# A nanobody against CusF: mutations at the interface

A tryptophan, carried on a loop beside a methionine-bearing strand, was the most distinctive residue of the site studied on the cation efflux system protein CusF from Enterobacterales. A nanobody (VHH) against this site was mutated stepwise, and each variant was compared with the baseline, the best design up to that point. All structures and binding effects were computed rather than measured, and may be mistaken.

Target sequence: MKKALQVAMFSLFTVIGFNAQANEHHHETMSEAQPQVISATGVVKGVDLESKKITIHHDPIAAVNWPEMTMRFTITPQTKMSEIKTGDKVAFNFVQQGNLSLLQDIKVSQ

Starting nanobody: QVQLVESGGGLVQAGGSLRLSCAASGSIKNANQVGWYRQAPGKQRELVAAIFANDPPAYADSVKGRFTLSRDNAKNTVYLQMNSLKPEDTAVYYCNVIYGKTYWGQGTQVTVSS

Structure prediction before any mutation:
Amino acid sequence: MKKALQVAMFSLFTVIGFNAQANEHHHETMSEAQPQVISATGVVKGVDLESKKITIHHDPIAAVNWPEMTMRFTITPQTKMSEIKTGDKVAFNFVQQGNLSLLQDIKVSQ
Amino acid sequence: QVQLVESGGGLVQAGGSLRLSCAASGSIKNANQVGWYRQAPGKQRELVAAIFANDPPAYADSVKGRFTLSRDNAKNTVYLQMNSLKPEDTAVYYCNVIYGKTYWGQGTQVTVSS
């Protein structure tokens, strides 16, 4: 347990790959109720508005140690999104809450 | 509080298979996330495969089609079936569970020789 807690903390901090102090400051905001916003890019593989999901083949996301992979991201009533279709290259921001990657915004990157 | 113990690592020739197991000390049925990360020499730890609740398993592109993530909730165990292993799969593999907090195992070494 002690090792698992310590490894998780180190992994999360060391994985924020920007090493830029600005990202550490945003990550270290004192509002414990505000989740960390994670920026990413990728190509849309599917949009399912009924289930509120966008499937994205995302580029590597250093902040969470996710390599190139395809994942489902969740649309919420607060999500700011343009018209999105399969094949679009997108830039997006999300937060992790519980089991879900909640889209804050998503837009065509061109 | 959850403790995780990995097993099933070892030395295997390229093209071979290994099955990693991760036994959890408590129920993982309602875990937020279960999966595996790996860390190769000189590289950062990276996600290999994960089950996010209510979604199908997700896989890194480099392992998709070769690795299968599964779990047995009755045994509180997570599995990673690794087929068609390549030398670049050589790494320490860490079990990961998120259940309110993030939990890690100690890691199990997988070495794939050519």

Residues are numbered sequentially along each chain, not by an antibody scheme, and all mutations are in the nanobody.

In the starting model, the tryptophan, target W66, lay against nanobody L47 and F52, which also met target M69 and M71, respectively. Framework residues L47 and D61 formed backbone hydrogen bonds with target N65 and E68. In CDR2, D55 made a salt bridge with target R72, while N32 of CDR1 and A53 of CDR2 rested against the target loop containing G98 and N99.

## CDR1 and CDR3

Q33P/Y99F was predicted to be helpful and became the baseline. Proline restricts the backbone of CDR1, and phenylalanine removes a hydroxyl from CDR3. Neither position touched the target consistently before or after, so the contacts did not explain the gain, and neither mutation could be credited alone.

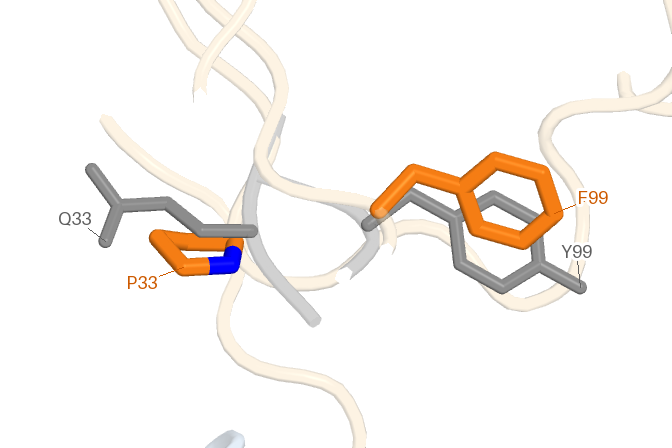
Q33P/Y99F, with no target residue near enough to draw; in the close-ups, old side chains are gray, new ones orange and target residues blue. Throughout, dashed lines are the polar contacts of just the one model drawn; the text goes by what most predictions agree on, which may be fewer bonds.

## CDR2 opposite the methionine strand

D55W/A58V was expected to hurt considerably. D55 had lain against target R72 and paired with its charge, while A58 had only grazed target M69, T70 and M71. The variant could not be placed reliably on the target. Loss of the salt bridge was a plausible cause, as was crowding of the strand by the branched valine.

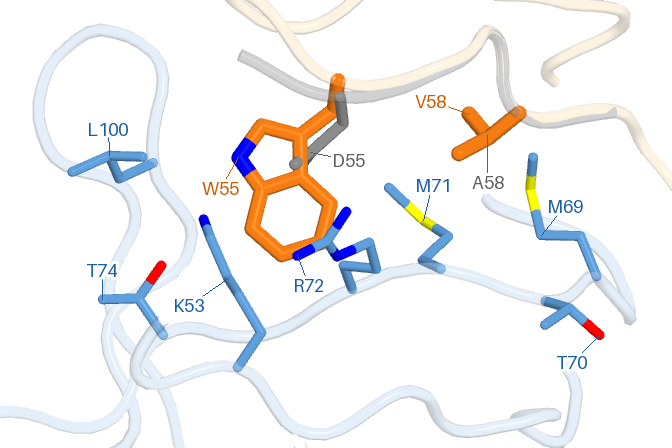
D55W/A58V laid onto the earlier pose, with target M69, T70, M71 and R72.

F52Y/A53M was predicted to be very harmful. F52 had made a nonpolar contact with target W66 and M71, and A53 had lightly touched target N99. No dependable binding arrangement emerged. The tyrosine hydroxyl may have been poorly accommodated on that nonpolar surface, or methionine may have been too long for position 53.

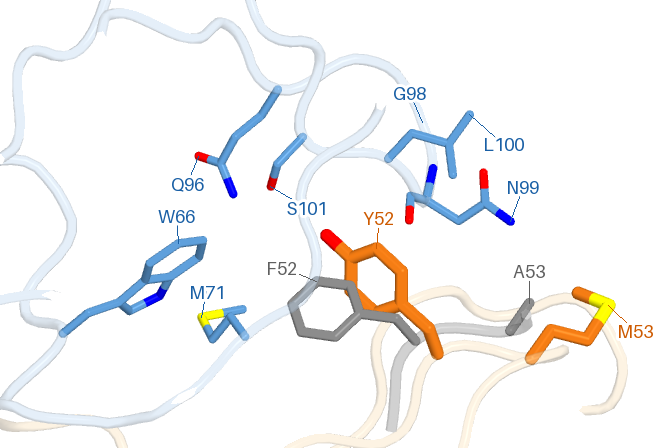
F52Y/A53M laid onto the earlier pose, with target W66, M71 and N99.

For N54I/D55Y, the prediction was a large harmful effect, and the model did not settle on a position for the nanobody. N54 had made no lasting contact, whereas D55 had supplied the negative charge opposite target R72. An aromatic ring can stack with arginine but cannot form a salt bridge, which made position 55 the likelier source of the loss.

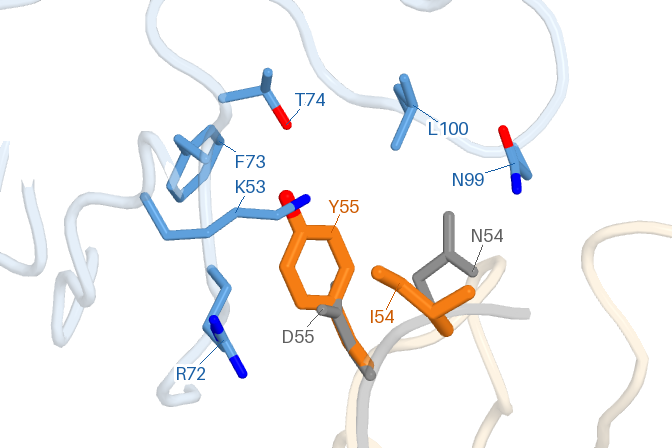
N54I/D55Y laid onto the earlier pose, with target K53, R72 and N99.

## Around target N99

A53G was expected to help greatly and was carried forward. Glycine, like alanine, only brushed target N99, but nanobody N32 gained a hydrogen bond to that residue. Because the mutation was made alone, the gain could be assigned to it. Removing the methyl group may have let the loops approach more closely, or allowed CDR2 a backbone shape that is strained with other residues.

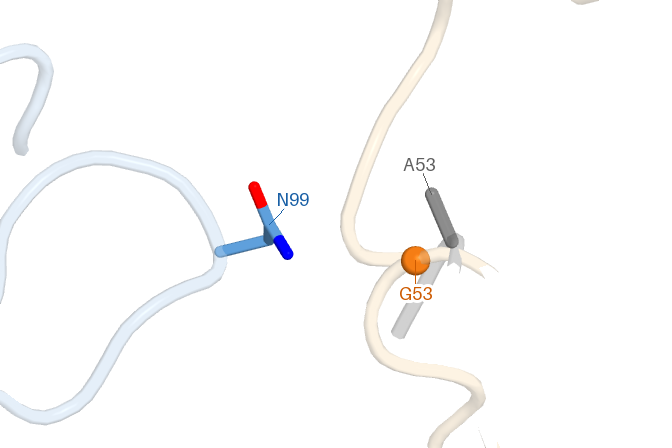
A53G beside target N99, with the old nanobody laid onto the new pose.

P33M/G100S was predicted to be helpful and replaced the baseline. P33 had by then come to rest against target N99, but M33 made no persistent contact, nor did nanobody position 100 as either glycine or serine. N32 gained contact with target G98, and its hydrogen bond to target N99 now went to the backbone. D55 kept its salt bridge but lost its close packing with target R72. The benefit may have come indirectly, through better seating of N32, and could not be assigned to either mutation.

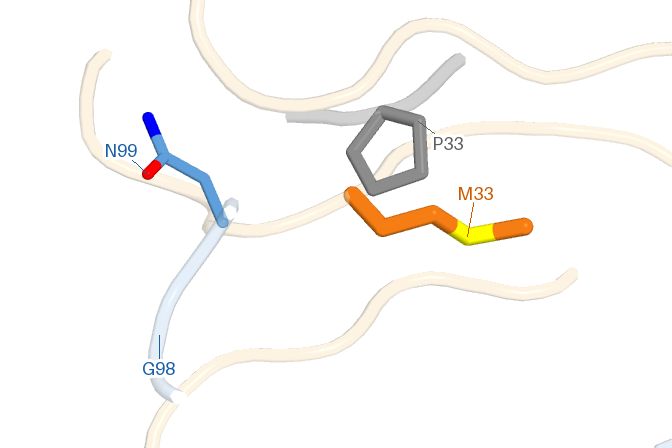
P33M, with target G98 and N99.

G53D/P56A was expected to hurt severely. D53 pressed against target N99 and hydrogen-bonded to it, while A56 lost the faint contact that proline had made with target R72. However, N32 no longer bonded to the backbone of target N99. The aspartate may have displaced a more useful interaction than it supplied, although removing proline could also have loosened CDR2.

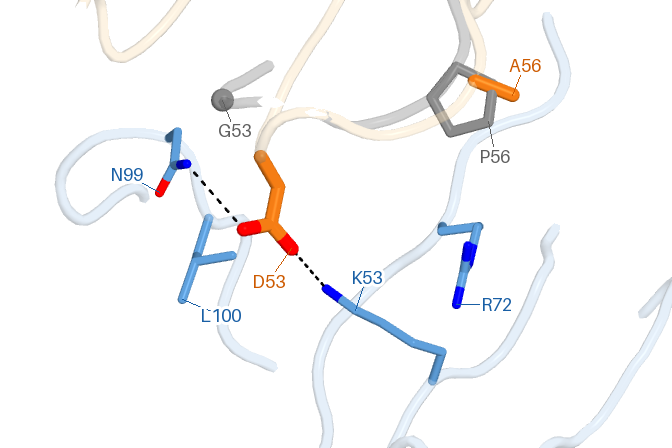
G53D/P56A, with target R72 and N99.

A large harmful effect was predicted for G53H/Y59S. The mutations put a ring where glycine had just reached target N99, and removed one that had skimmed target M69 and T70. The modelled complex was too uncertain for new contacts to be read. Crowding at position 53 was a reasonable inference, but the tyrosine may also have supported the nanobody's own structure.

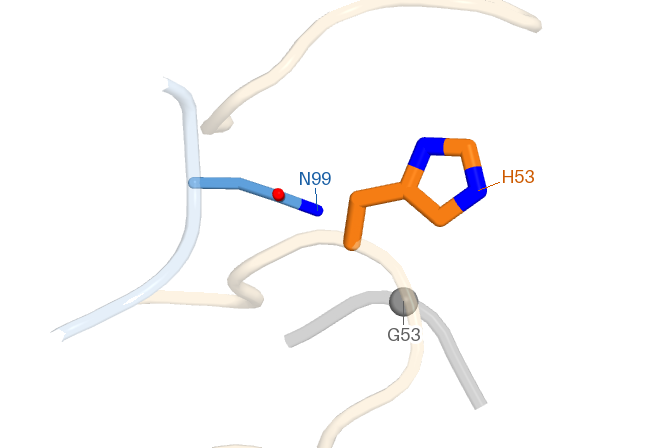
G53H, with target N99.

## CDR2 along target M69 to R72

P56F was predicted to be harmless, though no improvement, and the baseline was kept. The proline's marginal contact with target R72 disappeared, the phenylalanine found no stable partner, and D55 regained close packing with the arginine. Position 56 therefore seemed to contribute little directly. Its tolerance of this change also pointed to G53D as the more probable cause of the loss with G53D/P56A.

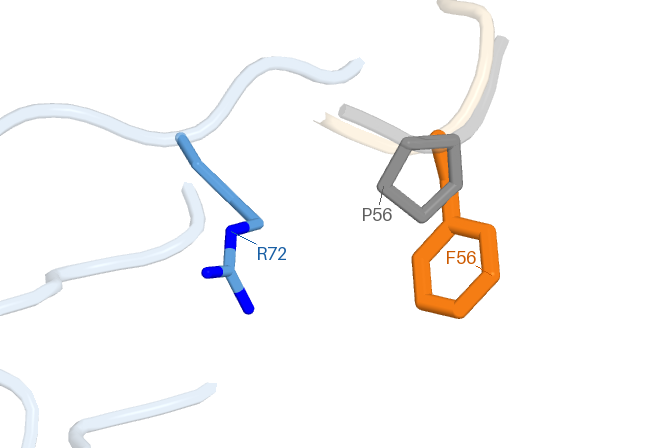
P56F, with target R72.

G53S/A58V was expected to hurt substantially. Both new side chains engaged the target more than their predecessors: S53 lay against target N99 and hydrogen-bonded to it, and V58 settled against target M69. Meanwhile, N32 lost its bond to the backbone of target N99, and F52 lost contact with target W66. The added bulk appeared to make local contacts at the expense of established ones.

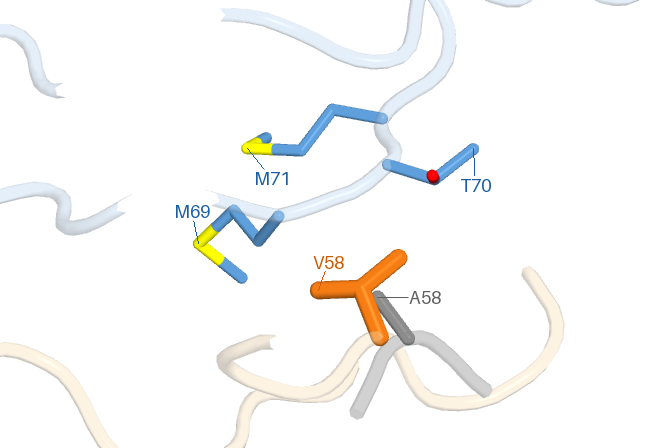
A58V, with target M69, T70 and M71.

F52Y/A58D was predicted to be strongly harmful and gave no trustworthy model of the complex. It added a hydroxyl to the ring that had met target W66 and M71, and placed a charge where alanine had lightly touched target M69 to M71. Burying polar groups against such side chains costs them their hydration, and either mutation could have incurred that penalty.

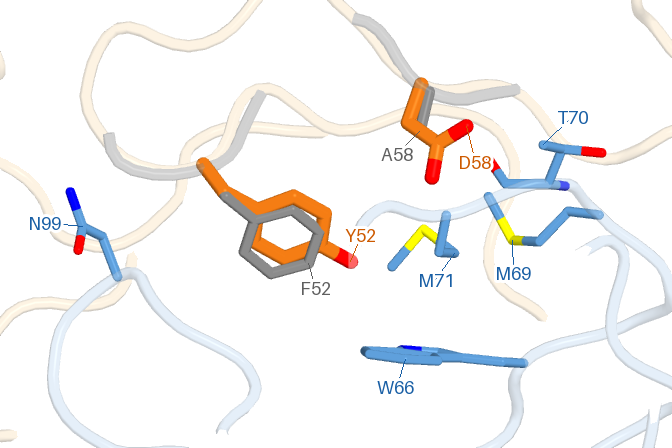
F52Y/A58D laid onto the earlier pose, with target W66, M69, T70 and M71.

## The target G98–N99 loop and its neighbors

N32Q was expected to hurt. Glutamine still lay against target G98 and N99, but lacked the asparagine's hydrogen bond to the backbone of target N99. The two side chains carry the same amide and differ by one methylene, so this single mutation suggested that the bond depended on exact reach.

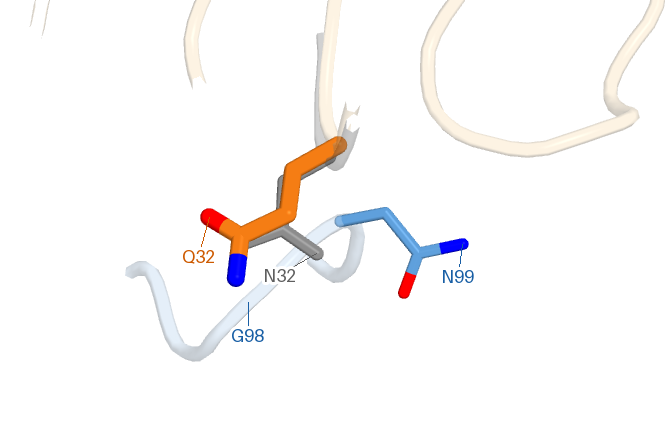
N32Q, with target G98 and N99.

F52W/G53S was predicted to be harmful. W52 retained the contacts with target W66 and M71 and extended to target N99, to which S53 formed a hydrogen bond. D55 gained a salt bridge with target K53 and closer contact with target R72. Despite these additions, the N32 bond to the target backbone was lost, as it had been with G53S/A58V, so the serine common to both was the likelier cause.

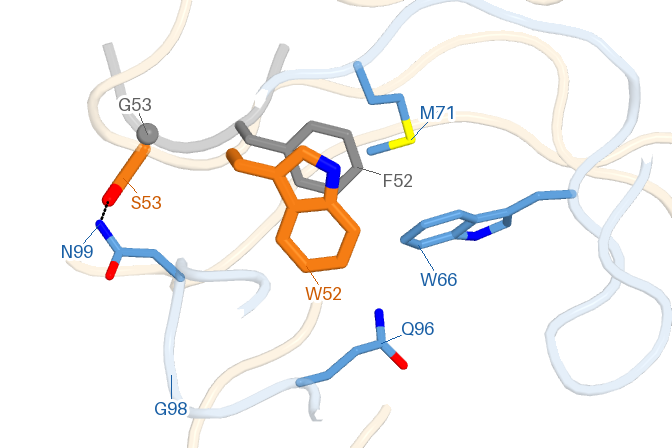
F52W/G53S, with target W66, M71, G98 and N99.

G53T/A58I was expected to hurt badly, and no credible placement was obtained. Glycine and alanine had made only glancing contacts, with target N99 and target M69 to M71, respectively. Both replacements branch next to the backbone and need room there. The result suggested that these light contacts marked tight spaces rather than cavities to fill.

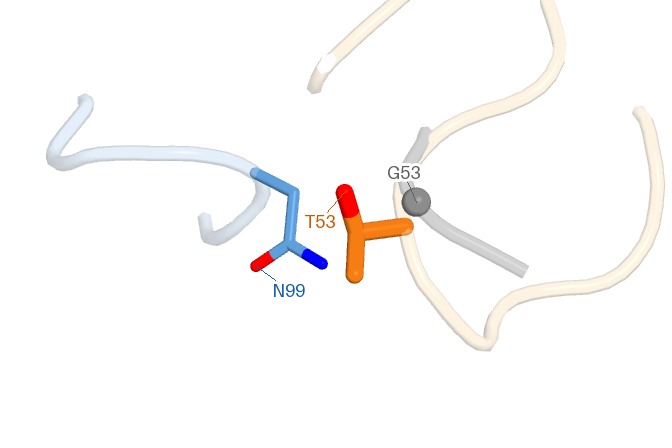
G53T laid onto the earlier pose, with target N99.

N32P/A58N was predicted to be highly harmful. P32 stayed against target G98 and N99, but proline cannot donate a hydrogen bond, and the link to the target backbone was absent. N58 rested on target M71, and F52 gained contact with target N99. The missing bond probably contributed, as with N32Q, and a polar amide against methionine may have deepened the loss.

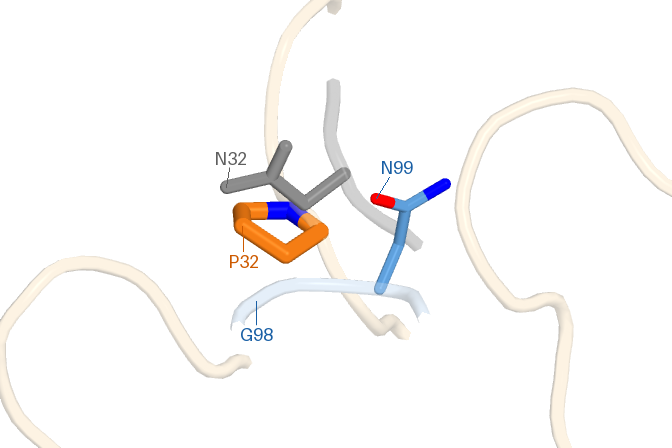
N32P, with target G98 and N99.

## The flanks of the interface

With D55W/Y59H, binding was expected to be hurt heavily, and the nanobody's position became uncertain. Tryptophan removed the salt bridge to target R72, while histidine replaced a tyrosine at the margin of target M69 and T70. The result matched the earlier aromatic replacements of D55, consistent with a need for its charge, although each had included a second mutation.

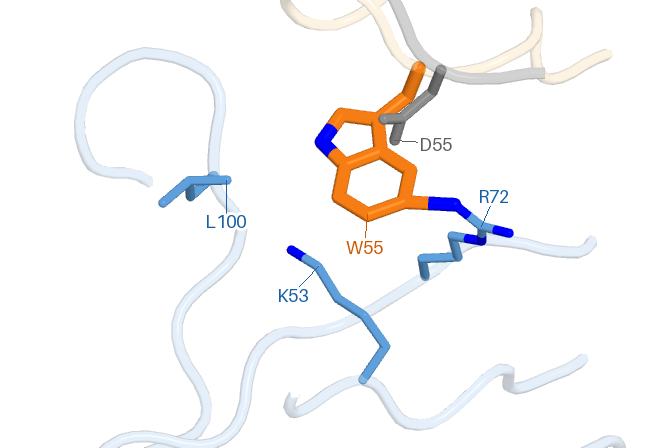
D55W, with target K53, R72 and L100.

G53F/Y59I was predicted to be very harmful. F53 lay against target N99, and I59 kept the tyrosine's slight contact with target M69 and T70. The nanobody shifted on the target, bringing D55 and P56 against target R72, while N32 lost its bond to the backbone of target N99. The ring at position 53 may have forced this rearrangement.

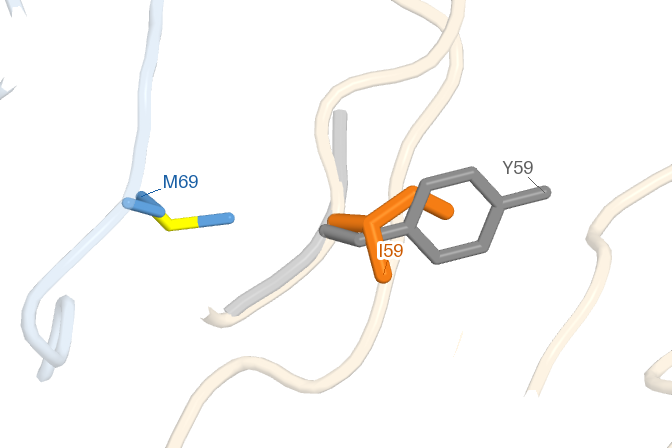
Y59I, with target M69.

## The whole interface

The best design was the baseline established by P33M/G100S, which differed from the start by Q33M/A53G/Y99F/G100S. Its interface was modelled with confidence, and it was predicted to bind much better than the starting nanobody.

Final nanobody: QVQLVESGGGLVQAGGSLRLSCAASGSIKNANMVGWYRQAPGKQRELVAAIFGNDPPAYADSVKGRFTLSRDNAKNTVYLQMNSLKPEDTAVYYCNVIFSKTYWGQGTQVTVSS

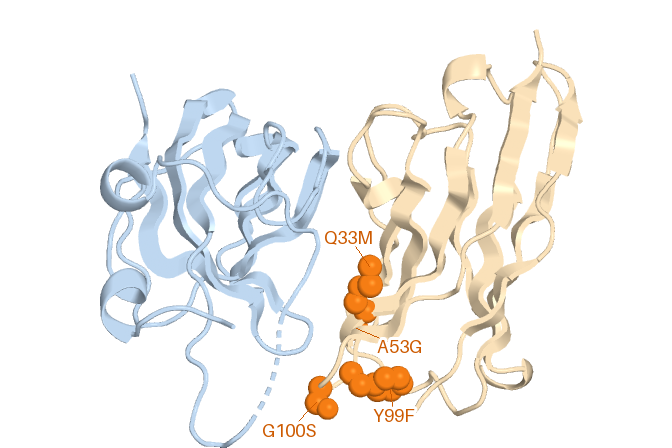
The final complex, with the target pale blue, the nanobody pale orange and the side chains that differ from the start as orange spheres.

The predictions favored a nanobody with asparagine at position 32 to reach the backbone of target N99, phenylalanine at 52 against target W66 and M71, and aspartate at 55 opposite target R72. The framework completed the interface: L47 met target W66 and M69 and bonded to the backbone of target N65, while D61 bonded to target H57 and the backbone of target E68, despite the latter's like charge. Neither framework residue was varied.

The predictions also favored glycine at nanobody position 53 and keeping the small alanine at 58, whereas position 56 tolerated phenylalanine. They argued against a longer side chain or proline at 32, a hydroxyl on the ring at 52, aromatic residues at 55, and added bulk at 53 or 58, although much of this evidence came from paired mutations. In particular, they disfavored new contacts with target N99 that came at the cost of the N32 hydrogen bond to its backbone.